# Shaping a minibinder for archaeal eS27

A methionine in a loop, just after two serines, is the landmark of this site on the target, the archaeal small ribosomal subunit protein eS27. Nearby strands offer aromatic rings, valines and charged side chains. Nothing here is measured in a laboratory: structures and outcomes alike are computed.

Target sequence: MSSIGGYSMVKKEHILIPKPRSAFILVRCSNCNAERVVYSHSSMSIRCRQCNSLLVRNTGGKAIIYGVEVNRFA

Starting binder, 91 residues: SDQDAVEAFAAAFEKAVNNGDTGDFDRAVDVAVERGLEAHYAAVIIEKSYGSKEALEKALPLMRRLARRAKNPDAVLEGIRIIERLIAEHQ

Co-folded model of the target and the binder:
Amino acid sequence: MSSIGGYSMVKKEHILIPKPRSAFILVRCSNCNAERVVYSHSSMSIRCRQCNSLLVRNTGGKAIIYGVEVNRFA
Amino acid sequence: SDQDAVEAFAAAFEKAVNNGDTGDFDRAVDVAVERGLEAHYAAVIIEKSYGSKEALEKALPLMRRLARRAKNPDAVLEGIRIIERLIAEHQ
């Protein structure tokens, strides 16, 4: 359903195709290069374990990542 | 705080892996279920284990232990699949 229109092209099951949901992300701290794995929909702010710089700010939905995303575990 | 709970879990996970002592792990899991922190705990397990097959193999049963108690297990179940895939990739 690339589309908006409600036509039945995406018939193949027409179900909501599983969209990219949450993920676990390896984030490198821009200040000290330590790495931490964070949840993409974090419910709290996450800081670097080494230098306490902010890595993730929660928004109630998809979090904002301030470090460098190195990898996603999928 | 929830941040303190996650850090206590990180220490408890290491104790369980290194010593086989799951007492603190189980207590931390009770806190996760109460506060909805299961996904954050799964992130800790992946963080502490992705670097080697041996670490992943030790982490898998503990991730499964977390999943069995989780109220909201979806992220933890995905964590299990990730660990299983990473183990297979290390052949």

Binder helix 1 meets target M44, R36 and R49. Helix 3 crosses target F24, V37 and V38, while helix 5 reaches target Y39, F24 and F73. Each candidate mutates the incumbent, the best binder so far, and is compared with it.

## 1. What do I46V, Y50N, I82L and R85A do together?

Result: Predicted binding is much weaker, and the starting design stays. In helix 3, V46 keeps its partners, but loop residue N50 loses target L26 and E35. In helix 5, L82 leaves target F24, A85 drops the hydrogen bond to target A74's backbone, and unchanged L86 leaves target F73. Thinner hydrophobic coverage may be responsible, though no single mutation can be blamed.

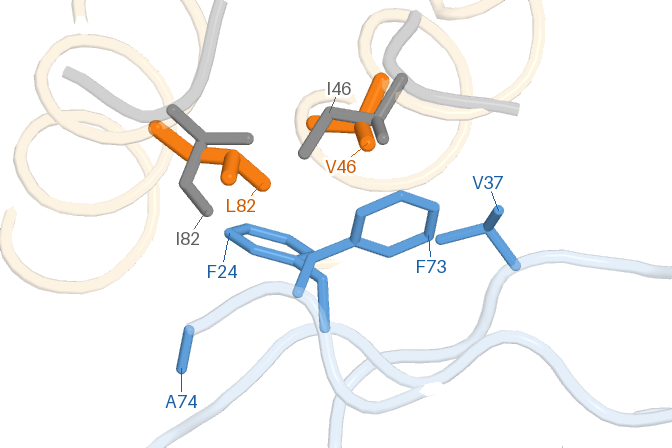
I46V and I82L, with old side chains gray and new ones orange, beside target F24, V37 and F73 in blue. The close-ups each come from a single predicted structure, whose polar contacts are dashed; some don't hold up in repeat predictions, and the text doesn't count them.

## 2. How do H40L, A75M, R85F and L86W fare?

Result: This candidate is dropped, with far weaker predicted binding. In helix 3, L40 cannot make histidine's hydrogen bonds to target S42 and S43. In helix 5, M75 spreads from target Y39 onto S22, A23 and F24, F85 loses target A74, and W86 stays on target F73. The added bulk apparently does not repay the lost polar contacts.

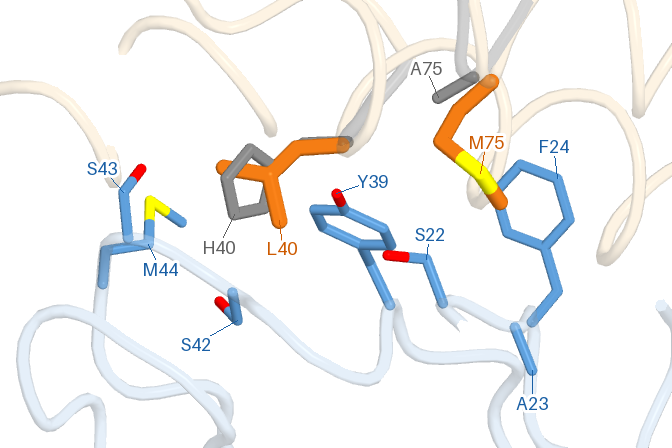
H40L and A75M with target F24, Y39, S42 and S43.

## 3. What follows from D2K, V6E, E7L and A42K?

Result: Predicted binding weakens sharply, so the incumbent holds. In helix 1, the salt bridges to target R36 and R49 pass from position 7 to E6, which gives up target M44. Binder K2 and K42 still touch target M44 and F24, respectively. The binder shifts and its A75 leaves target Y39, perhaps because the acid has moved, although the mutations are not tested separately.

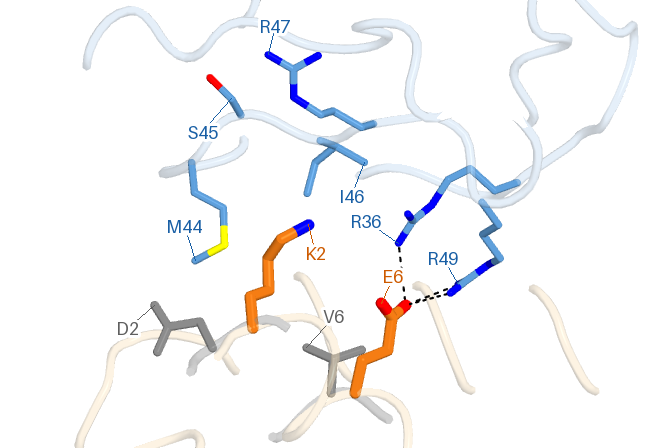
D2K and V6E near target R36, M44 and R49, with the old binder laid onto the new pose.

## 4. What does Y50R do?

Result: Predicted binding is about unchanged, and tyrosine stays. In this binder loop, arginine keeps target L26, loses target F73 and turns a hydrogen bond with target E35 into a salt bridge. The charge pairing may offset the lost aromatic contact.

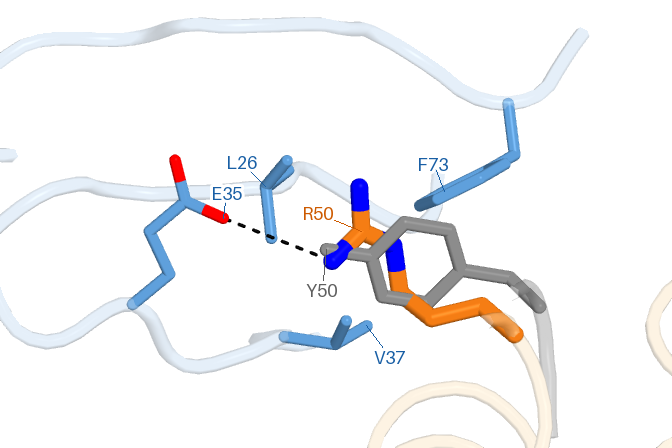
Y50R with target L26, E35 and F73.

## 5. How does H40N fare?

Result: Predicted binding is stronger, and this candidate becomes the incumbent. From helix 3, histidine lay against target S42, S43 and M44, bonding to S42 and the S43 backbone. Asparagine hydrogen-bonds to both serines and still touches M44. Its compact amide plausibly fits this polar loop better than a ring.

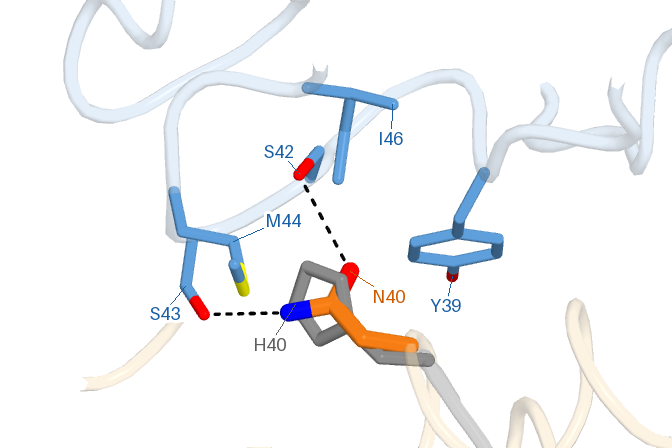
H40N with target S42, S43 and M44.

## 6. What happens with A10S?

Result: Predicted binding holds about level, so alanine remains. This helix 1 residue only grazes target R49, and serine finds no lasting partner. Binder R85 also loses its bond to target A74, suggesting that this bond matters little.

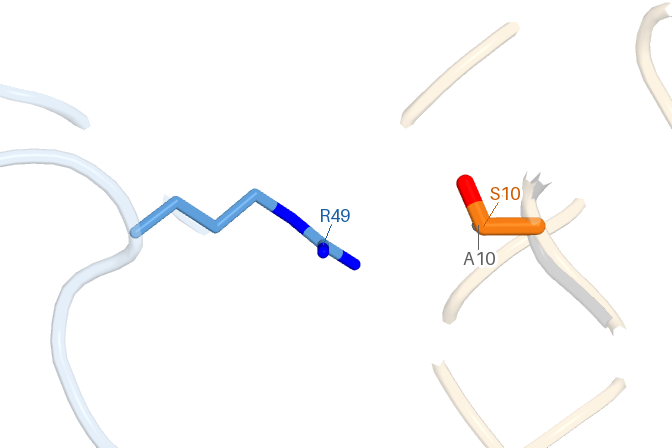
A10S near target R49.

## 7. What is the effect of I82V?

Result: There is little change in predicted binding, and the incumbent stays. The shorter helix 5 side chain keeps target F73 but no longer reaches target F24. Binder E78 now touches that ring, which may compensate.

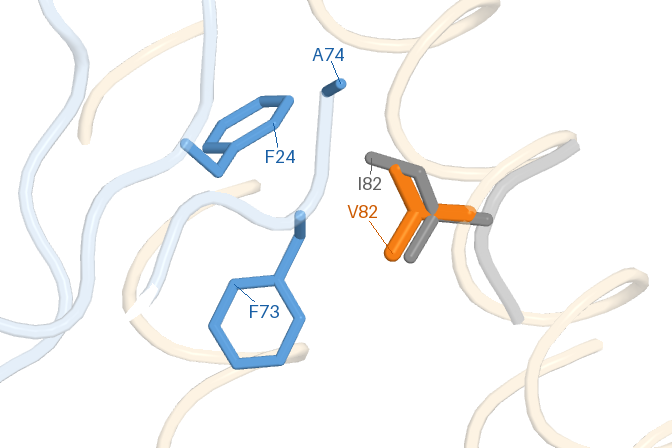
I82V with target F24, F73 and A74.

## 8. What follows from V6P?

Result: Weaker predicted binding rules this candidate out. Proline touches target M44 as valine did, but binder Q3 loses M44 and binder E7 loses its salt bridge to target R36. Lacking a backbone NH, proline may disturb helix 1 enough to outweigh new contacts elsewhere.

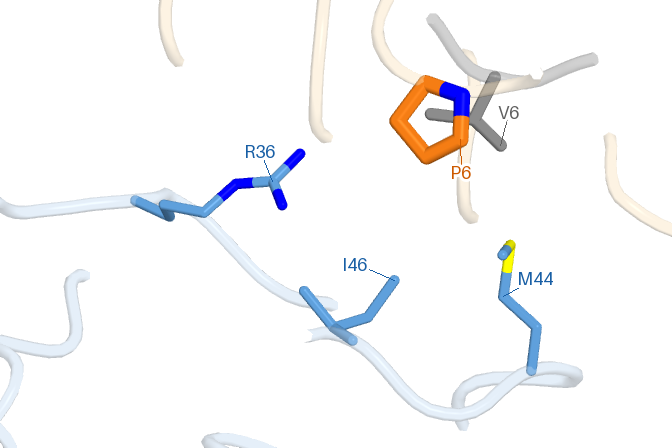
V6P with target R36, M44 and I46.

## 9. What does A43L do?

Result: Predicted binding is far weaker, and alanine is kept. Both side chains sit in helix 3 against target F24, V37 and V38. With leucine, binder E7 loses its salt bridges and binder I46 leaves target F73. The larger group probably wedges the surfaces apart.

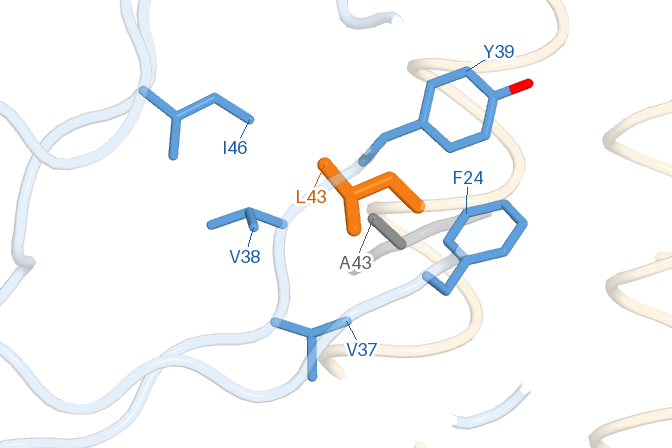
A43L with target F24, V37 and V38.

## 10. How does A43E fare?

Result: The incumbent stands, as predicted binding becomes much weaker. Glutamate keeps alanine's partners and adds target Y39, including a hydrogen bond to its backbone. The contacts alone do not explain the decline. Considered with leucine, it suggests a size limit, perhaps compounded by burying a charge.

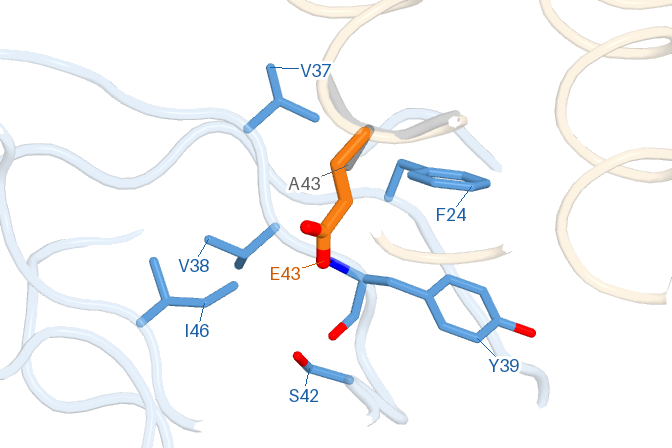
A43E with target F24, V37, V38 and Y39.

## 11. What do G36H, L37I, K58R and E78Q do together?

Result: Predicted binding strengthens, and all four mutations join N40 in the new incumbent. Loop residue H36 bonds through its backbone to target S43, which glycine only brushed. In helix 3, I37 rests more fully on target M44 than leucine did. In helix 5, Q78 hydrogen-bonds to target S22 and touches target F24, where glutamate had no stable partner. R58, in helix 4, has no lasting target contact. The new contacts probably help, but credit belongs to the set.

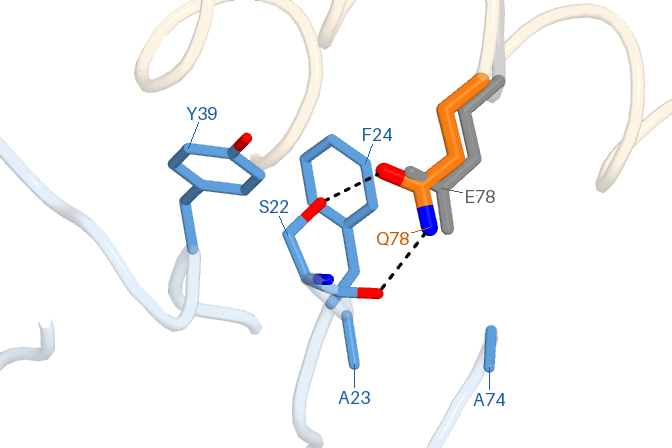
E78Q with target S22, A23 and F24.

## 12. What happens with A75F?

Result: Much weaker predicted binding leaves alanine in place. The helix 5 ring keeps target Y39 and adds target S22, but binder H36, I37 and R85 lose their holds on target S43, M44 and A74, respectively. Bulk here may tilt the binder.

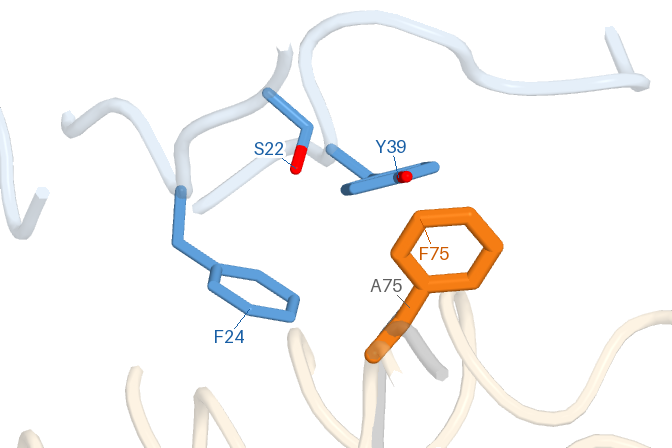
A75F with target S22, F24 and Y39.

## 13. What follows from H36G, N40D, Y50R and R58K?

Result: Predicted binding is weaker, and none is kept. Binder G36 loses the backbone bond to target S43, and neighbouring I37 leaves target M44. Binder D40 retains asparagine's contacts, R50 trades target F73 for a salt bridge with target E35, and K58 has no lasting partner. A looser grip on the target's loop is one possible cause, but the changes in charge could also contribute.

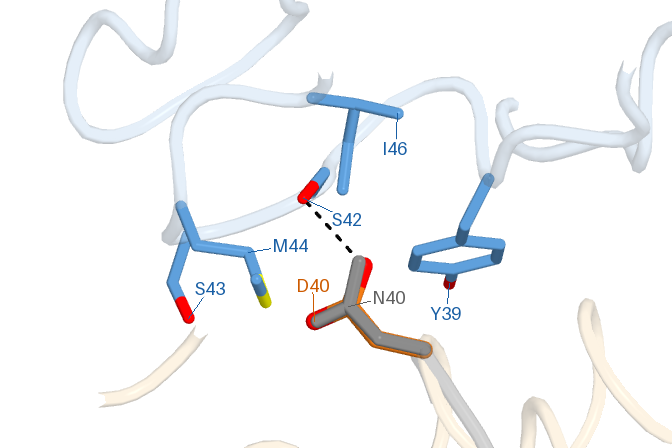
N40D with target S42, S43 and M44.

## 14. What is the effect of I82M?

Result: Isoleucine stays, because methionine weakens predicted binding. The new helix 5 side chain keeps target F24 and F73 but loses target A74, while binder L86 leaves F73. Since valine is tolerated here, a compact, beta-branched shape may suit better than a long, flexible one.

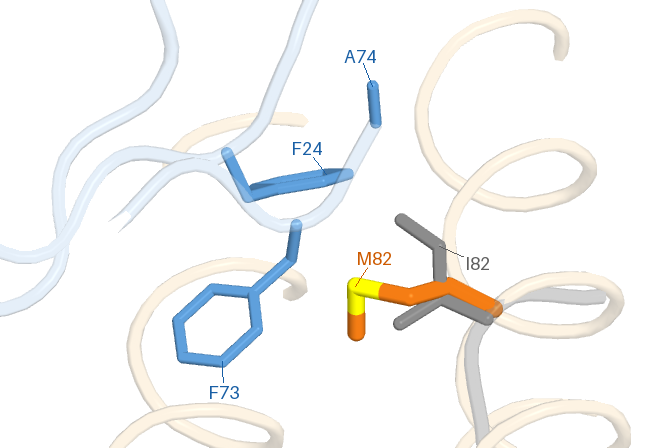
I82M with target F24, F73 and A74.

## 15. How do D2S, A42L, V44S and G79D fare?

Result: Predicted binding is far weaker, and the set is discarded. No reliable bound arrangement emerges, so the new contacts are unknown. In the incumbent, D2 touches target M44, A42 rests on target F24, V44 grazes target R49, and G79 grazes F24. Bulk from helix 3 and charge from helix 5 could crowd that ring, but this is conjecture.

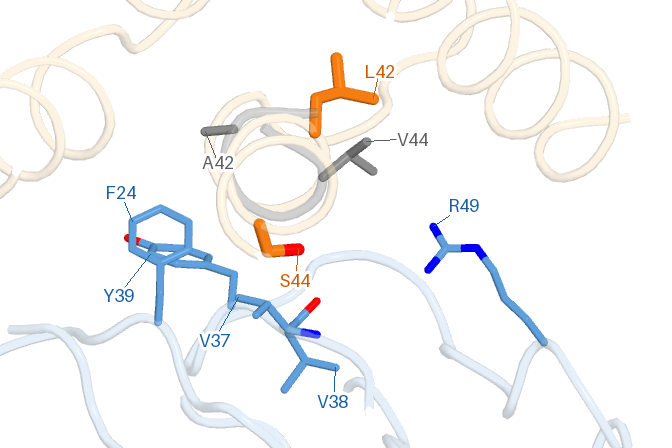
V44S and A42L near target F24, V37 and R49, with the candidate laid onto the earlier design's pose.

## 16. What does V6Y do?

Result: With tyrosine, predicted binding is weaker, so valine remains. The ring reaches beyond target M44 to target R36 and I46, and bonds to target V37's backbone. However, binder Q3 loses target M44 and S45, and binder K48 approaches the similarly charged target R49. As with proline, helix 1 may sit less well.

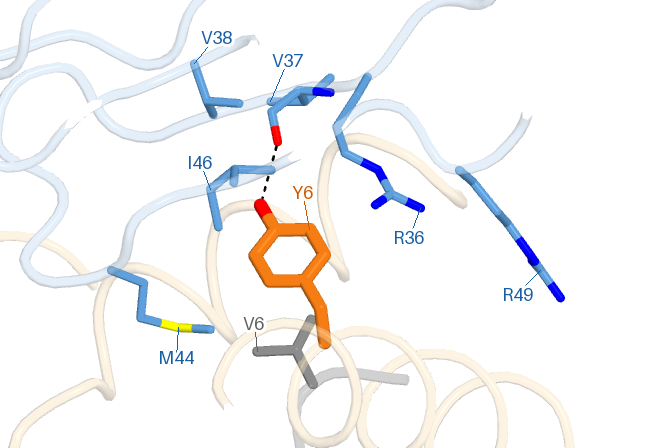
V6Y with target R36, V37, M44 and I46.

## The overall best design

Candidate 11, carrying G36H, L37I, H40N, K58R and E78Q, is predicted to bind much more strongly than the starting design, and its interface is modelled with confidence.

Final sequence: SDQDAVEAFAAAFEKAVNNGDTGDFDRAVDVAVERHIEANYAAVIIEKSYGSKEALERALPLMRRLARRAKNPDAVLQGIRIIERLIAEHQ

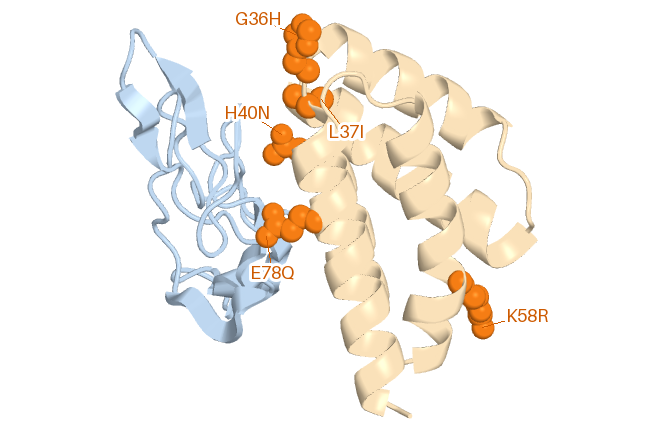
The final complex, with the target pale blue, the binder pale orange and side chains that differ from the start as orange spheres.

## What this target wants from a binder

The predictions favor a close fit over target F24, V37, V38, Y39 and F73. Small alanines suit binder positions 43 and 75, and a beta-branched residue suits position 82. Binder I46 and L86 add hydrophobic cover, while position 50 accepts tyrosine or arginine.

Around this patch, they favor asparagine at binder position 40, facing target S42, and valine at position 6, against target M44. Binder H36, I37 and Q78 are favored as a group that also includes R58. Binder E7 and E47 pair with the target's arginines, though neither is tested alone.

The predictions argue against larger side chains at binder position 43, phenylalanine at 75, proline or tyrosine at 6, and methionine at 82. Judge each mutation across the whole interface, since a side chain can gain contacts while its neighbours lose theirs.